An antibody Fv against an XRE family transcriptional regulator: variants at the binding interface

The target is an XRE family transcriptional regulator from Burkholderiales, and the sequence used may be one domain of it.

Target sequence: MRHSYEFISTAATDAAKRLGERIRTARKARQLTLTQLEHQCRIHRATLGRLEKGDPNVTFAVILSVLEALGELSELELILSRPEVPKHKRETPAIELDTDF

Starting design, heavy chain (H:) and light chain (L:), each numbered sequentially as shown: VH: EVKLLESGGGLVKPGGSLKLSCTASGITLGLGYTSWVRQIPEKRLEWVASINIEGYTYYPDSVAGRFTISRDNVRNILYLQMSSLRSEDTALYYCARGNNYDYWGQGTLVTVSS VL: DIVMTQAAFSNPVTLGTSASISCRSTKSLSESDAKFYFYWYLQKPGQSPQLLIYQLTKRASGVPNRFSSSGSGTDFTLRISRVEAEDVGVYYCAQDYEPPMTFGGGTKLEIK

The structures and the effects described here were all computed from models and interface scores, and none was measured by experiment.

The first variant joins two light-chain substitutions, L:A34G + L:P99Y. Residues with a prefix belong to the binder, and those without one belong to the target. L:A34 lies in CDR-L1 and has no lasting contact with the target, while L:P99, in CDR-L3, rests against H39, a helix residue. The variant is predicted to improve binding, and it becomes the reference. L:Y99 still lies against H39, and L:G34 still touches nothing. Nearby in CDR-L1, the side chain of L:S32 now hydrogen-bonds to the backbone of Q31, and L:K35 bonds to Q40 and to the backbone of A69. A tyrosine ring offers H39 a larger surface than proline does, which may help, but the two substitutions were not separated.

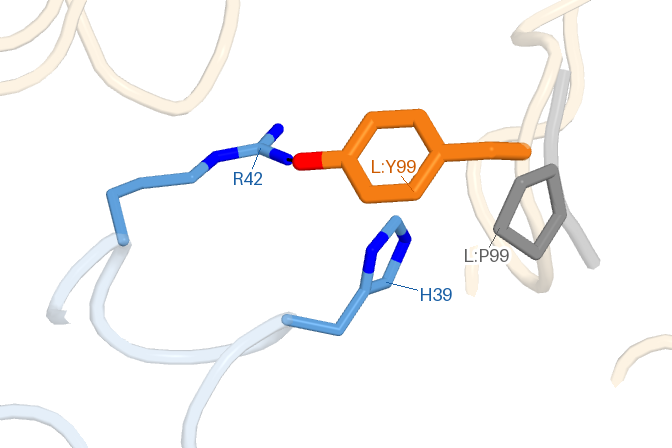
L:P99Y beside H39 and R42, with the old side chain in gray, the new one in orange and the target's residues in blue. Here and below, any dashes link polar atoms that lie close in one sampled model; the text follows the consensus of the predictions, so the two can differ.

The next variant is H:Y58M + H:N99L. In the reference, H:Y58 in CDR-H2 hydrogen-bonds to E38, and H:N99 in CDR-H3 lies against R42 and bonds to it through its own backbone. Predicted affinity is far lower, so the reference is unchanged. The model does not settle on a reliable arrangement, and the new contacts cannot be read. Leucine places a nonpolar side chain beside the charged R42, a plausible part of the problem, though the pair leaves the blame undivided.

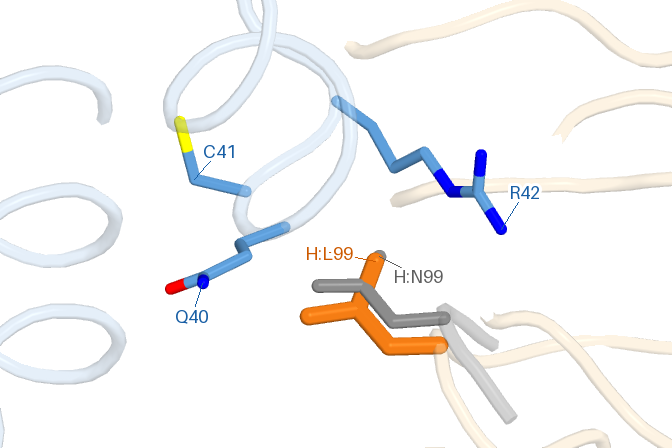
H:N99L in CDR-H3, near Q40, C41 and R42.

H:I53V + H:E54Q changes two neighbors in CDR-H2. H:I53 sits against I43 and A61. The side chain of H:E54 hydrogen-bonds to T47 and to the backbone of H44, and also packs against T47. This variant is predicted to impair binding severely, and the reference stays in place. Again the modelled complex is too uncertain for its contacts to be trusted. Glutamine is about as large as glutamate but carries no charge, so the missing negative charge may matter; the loss of a little bulk at position 53 cannot be excluded.

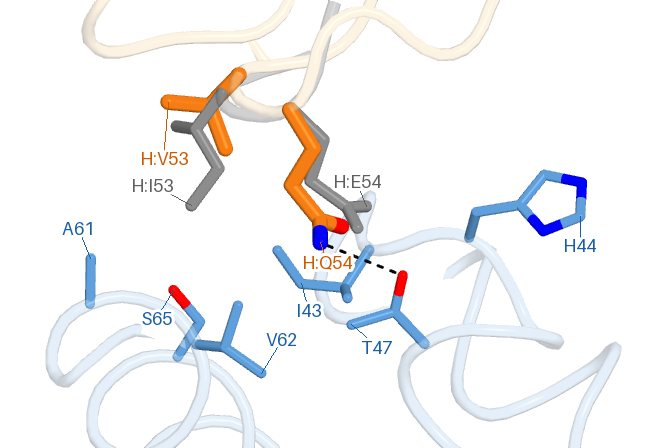
H:I53V and H:E54Q in CDR-H2, near I43, H44, T47, A61, V62 and S65.

L:Y37L is a single substitution in CDR-L1. L:Y37 hydrogen-bonds to Q40 and lies against it. By the score the variant is superior to the reference and replaces it, so L:Y37L joins L:A34G and L:P99Y. L:L37 touches both H39 and Q40, although the bonds from L:S32 to the Q31 backbone and from L:K35 to Q40 disappear. The likely reason is that a compact, nonpolar side chain suits this spot better than a bulkier one with a polar end.

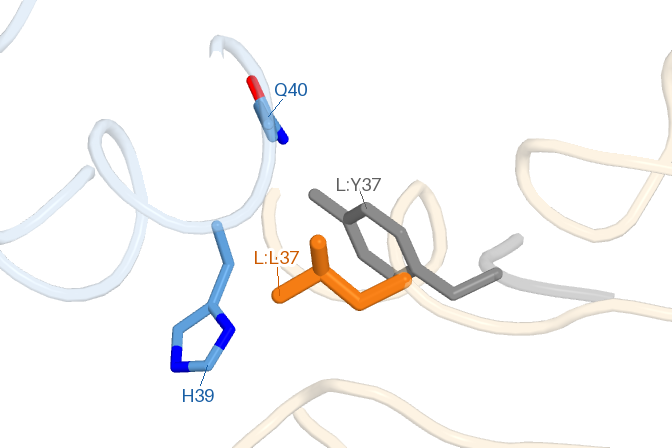
L:Y37L in CDR-L1, beside H39 and Q40.

H:N52Y + H:Y58D returns to CDR-H2. In the reference the side chain of H:N52 hydrogen-bonds to the backbone of R42, while H:Y58 bonds to E38 and packs against H44. The variant is inferior, and the reference is kept. This is not for want of contacts: H:Y52 reaches E38, R42, I43 and H44, and H:D58 forms a salt bridge with R45. L:L37 also gains Q36, but L:Y99 loses its packing on H39. One likely cost is that H:D58 brings a negative charge close to E38, which is also negative. The effect of H:Y52 alone remains unknown.

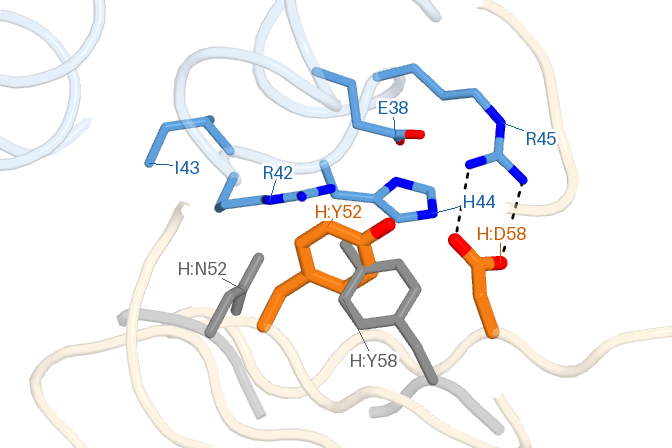
H:N52Y and H:Y58D in CDR-H2, near E38, R42, I43, H44 and R45.

H:N52D takes up position 52 by itself, where asparagine's side chain bonds to the R42 backbone. Predicted affinity is higher, and H:N52D is carried forward. The direct contacts do not explain this well, because H:D52 only grazes R42 and H44. Elsewhere L:D33 comes to rest on L32 and L:Y99 gains a hydrogen bond to E38, whereas H:E54 loses its bond to the H44 backbone and H:Y58 its bond to E38. A negative charge near the positive R42 may be favorable even without a formal salt bridge.

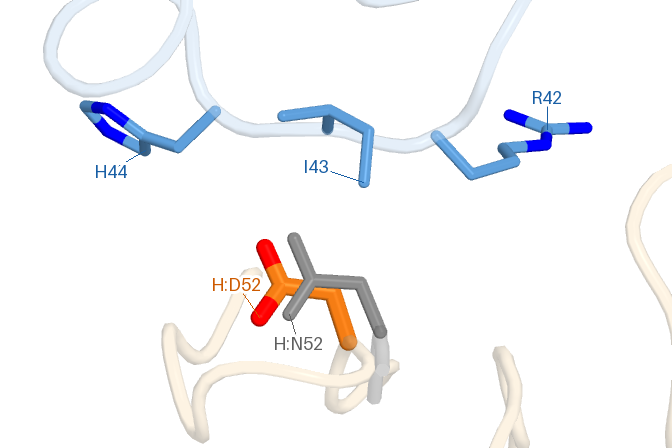
H:N52D in CDR-H2, near R42, I43 and H44.

H:T34L lies in CDR-H1, where H:T34 makes no lasting contact with the target. The variant scores about the same as the reference, which is retained. Leucine makes no lasting contact either, so a small effect on binding is unsurprising.

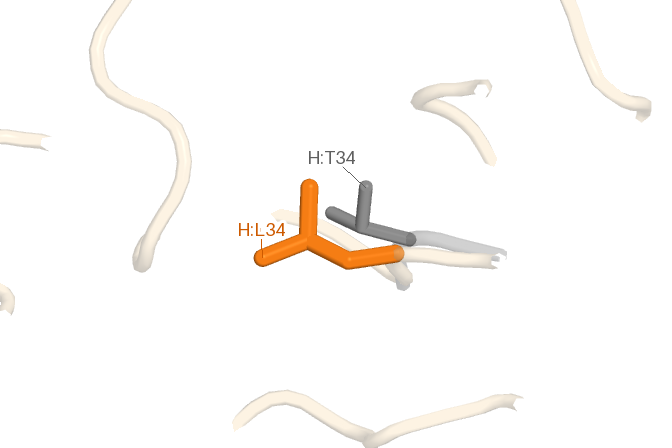
H:T34L in CDR-H1, with no target residue close enough to be drawn.

H:Y58T replaces an aromatic residue that, in the current reference, packs against H44. No real change in binding is predicted, and the reference stands. H:T58 hardly meets H44, but other parts of CDR-H2 make new contacts: H:D52 bonds to the H44 backbone, H:E54 forms a salt bridge with R2, and H:Y56 packs on A46. These gains may offset the loss of the ring.

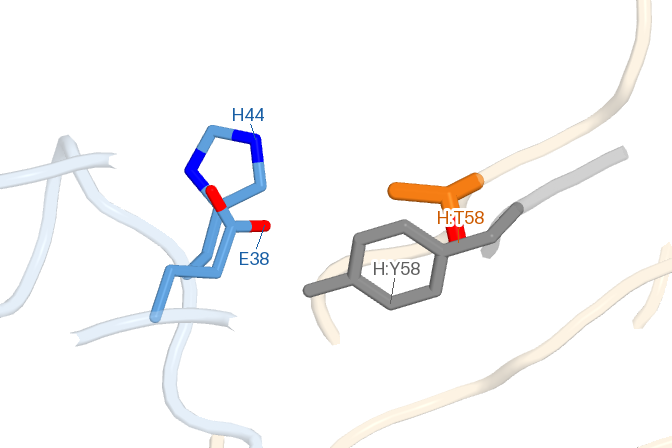
H:Y58T in CDR-H2, near E38 and H44.

H:Y56D + L:S32T alters both chains. H:Y56, in CDR-H2, packs against H44. L:S32, in CDR-L1, lies on Q31 and its side chain bonds to the backbone of R30 and Q31. The combination is predicted to impair binding, so neither substitution is adopted. H:D56 still touches H44, while L:T32 shifts to Q36 and Q40, bonding to Q40 through both its backbone and its side chain. H:Y58 gains a bond to the H44 backbone and L:D33 a salt bridge with R30, but L:L37 no longer packs on Q40. Aspartate has no aromatic ring to lay against H44, which may account for some of the loss, though L:S32T could contribute too.

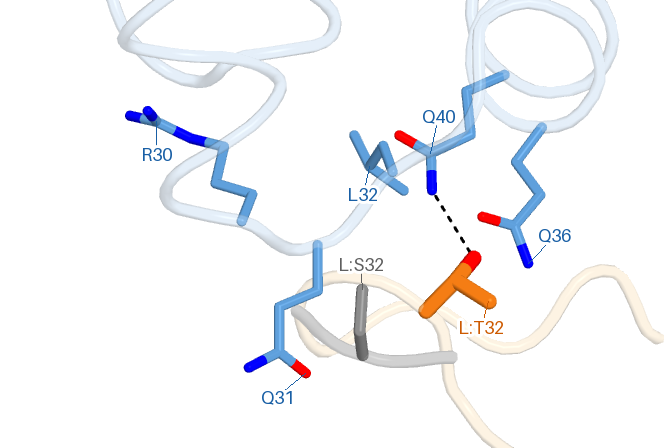
L:S32T in CDR-L1, near R30, Q31, L32, Q36 and Q40.

H:Y58F + L:E31T also spans both chains. H:Y58 packs against H44, and L:E31, at the start of the contacting stretch of CDR-L1, makes no lasting contact. This variant is predicted to improve binding and becomes the reference, adding both substitutions to those already carried. H:F58 keeps the packing on H44. L:T31 now touches L32 and Q36 and hydrogen-bonds to Q40. H:D52 bonds to the H44 backbone, H:Y56 packs on A46, and L:Y39 bonds to R42. The small, polar threonine may suit its mixed surroundings, but the improvement belongs to the pair as tested.

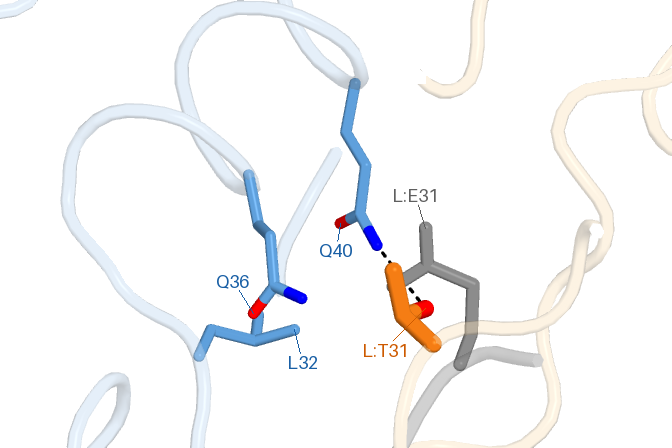
L:E31T in CDR-L1, near L32, Q36 and Q40.

H:Y56E tests position 56 without a partner. The tyrosine lies against H44 and A46. Predicted affinity is lower, and the reference keeps its tyrosine. H:E56 still meets H44 but not A46, and L:T31 loses its contact with Q36. New contacts from H:I53 to A61 and from H:E54 to T59, both its side chain and its backbone, do not make up the difference. As with aspartate at this position, the loss of the aromatic ring is a reasonable explanation.

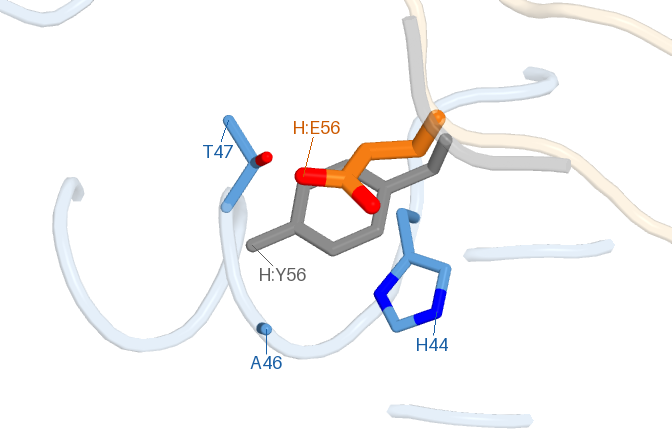
H:Y56E in CDR-H2, near H44, A46 and T47.

L:L37R substitutes a long, charged side chain for the leucine that packs on H39 and Q40. The variant is far inferior by the score, and the leucine remains. L:R37 does find partners, with hydrogen bonds to Q40 and to the backbone of Q36, and it still packs on Q40. Yet the contact with H39 is gone, and L:T31 loses its contacts with L32, Q36 and Q40. Arginine is probably too long and too polar for a spot that leucine fills compactly.

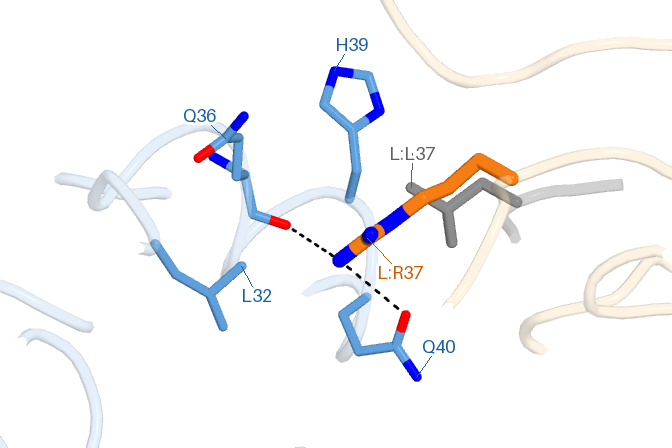
L:L37R in CDR-L1, near L32, Q36, H39 and Q40.

H:I53F enlarges a CDR-H2 side chain that makes only light contact with I43, A61 and V62. Predicted binding is essentially level with that of the reference, which is not replaced. H:F53 packs more firmly on I43 and V62, H:F58 reaches E38, and L:S32 packs on Q31. Against this, H:E54 leaves V62 and L:S32 loses its bonds to the backbone of R30 and Q31. The added nonpolar surface seems to be balanced by losses elsewhere.

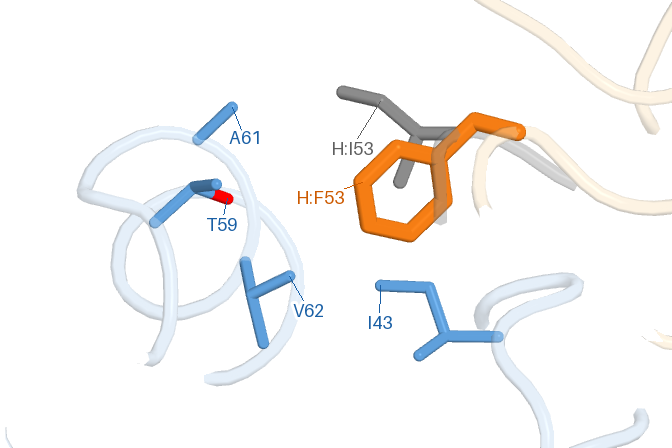
H:I53F in CDR-H2, near I43, T59, A61 and V62.

L:Y99V probes CDR-L3, where the tyrosine hydrogen-bonds to E38 and packs on both E38 and H39. The variant is predicted to bind less well, and the reference is unchanged. L:V99 has only a slight contact with H39, and L:L37 also loses its packing there. Valine is smaller and has neither a ring nor a hydroxyl, so it can replace little of what tyrosine provides.

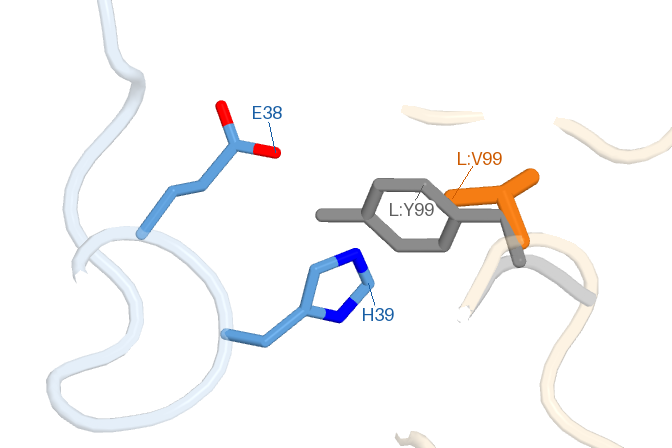
L:Y99V in CDR-L3, near E38 and H39.

L:Y39F removes a single hydroxyl group in CDR-L1, from a tyrosine that hydrogen-bonds to R42. The score hardly moves, and the tyrosine is kept. L:F39 only skims R42. The lost hydrogen bond therefore appears to contribute little to the predicted affinity.

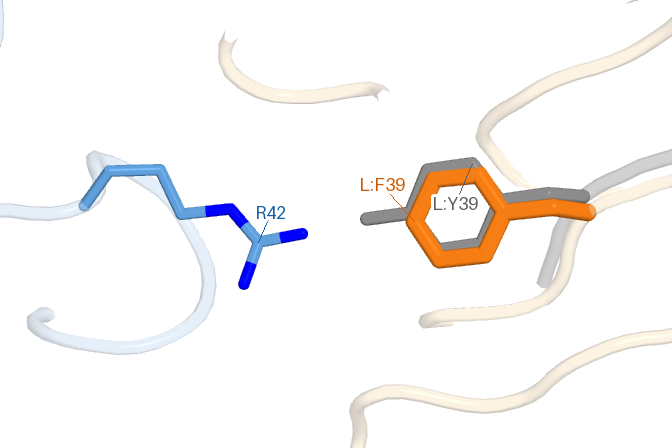
L:Y39F in CDR-L1, beside R42.

H:N99D revisits CDR-H3. The asparagine's side chain bonds to the backbone of C41, while its own backbone bonds to R42, against which it also packs. Predicted affinity is about equal to the reference's, and the asparagine stays. H:D99 gives up the bond to C41 but retains both the backbone bond and the packing on R42. Those shared contacts may be what matters most here.

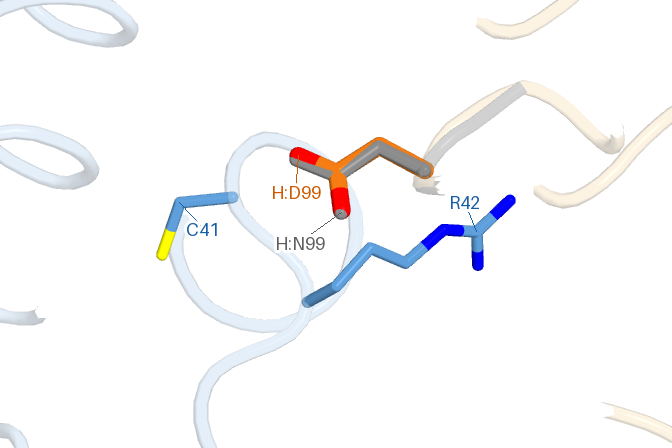
H:N99D in CDR-H3, near C41 and R42.

L:Y99E places a negatively charged side chain where the tyrosine bonds to E38 and packs on E38 and H39. It is predicted to impair binding, and the reference retains L:Y99. L:E99 has only a glancing contact with H39, and L:T31 loses its contacts with Q36 and Q40. As with valine, the aromatic surface is missing, which fits the weaker prediction.

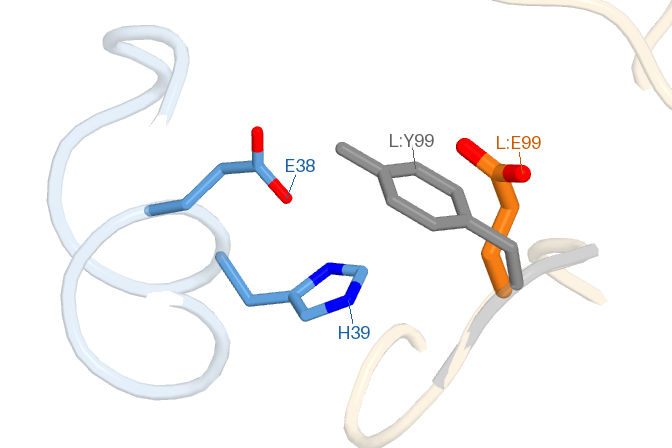
L:Y99E in CDR-L3, near E38 and H39.

The best design overall is the reference that came from H:Y58F + L:E31T. Relative to the starting design it carries H:N52D, H:Y58F, L:E31T, L:A34G, L:Y37L and L:P99Y, and its predicted affinity is far higher.

Final design, heavy and light chains: VH: EVKLLESGGGLVKPGGSLKLSCTASGITLGLGYTSWVRQIPEKRLEWVASIDIEGYTFYPDSVAGRFTISRDNVRNILYLQMSSLRSEDTALYYCARGNNYDYWGQGTLVTVSS VL: DIVMTQAAFSNPVTLGTSASISCRSTKSLSTSDGKFLFYWYLQKPGQSPQLLIYQLTKRASGVPNRFSSSGSGTDFTLRISRVEAEDVGVYYCAQDYEYPMTFGGGTKLEIK

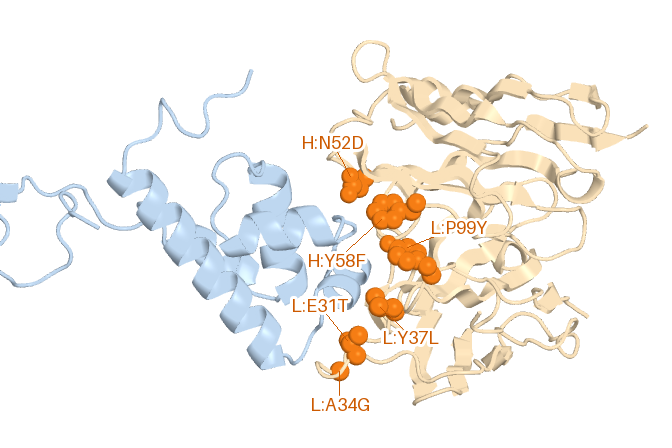
The whole final complex, with the target in pale blue, the binder in pale orange and the side chains that differ from the starting design as orange spheres.

The predictions favor a binder that grips the loop around R42 and H44 with its heavy chain and the neighboring helix residues E38, H39 and Q40 with its light chain. The clearest lessons come from substitutions tested alone. Position L:99 wants tyrosine, which serves both E38 and H39; valine and glutamate are each inferior. Position L:37 wants a compact, nonpolar leucine against H39 and Q40, and a long, charged arginine should be avoided. Position H:56 wants tyrosine beside H44 and A46, since glutamate alone lowers predicted affinity and aspartate does no better in a pair. Position H:52 favors aspartate over asparagine, although the contacts only partly show why.

Other preferences are less certain. Keeping glutamate at H:54 looks prudent, because its loss came with a severe drop, but H:I53V was present too. At H:58, phenylalanine belongs to the best design and threonine matches tyrosine, so no hydroxyl or ring seems essential; aspartate, close to E38, is a risk. Threonine at L:31 is promising but was never separated from H:Y58F. Asparagine and aspartate are equally acceptable at H:99, while leucine there is suspect. H:T34L, H:I53F and L:Y39F change little, so these positions appear tolerant of those substitutions. H:Y33, which packs on R42, and L:D96, which forms a salt bridge with it, were never varied; their contacts suggest keeping them, but their importance remains untested.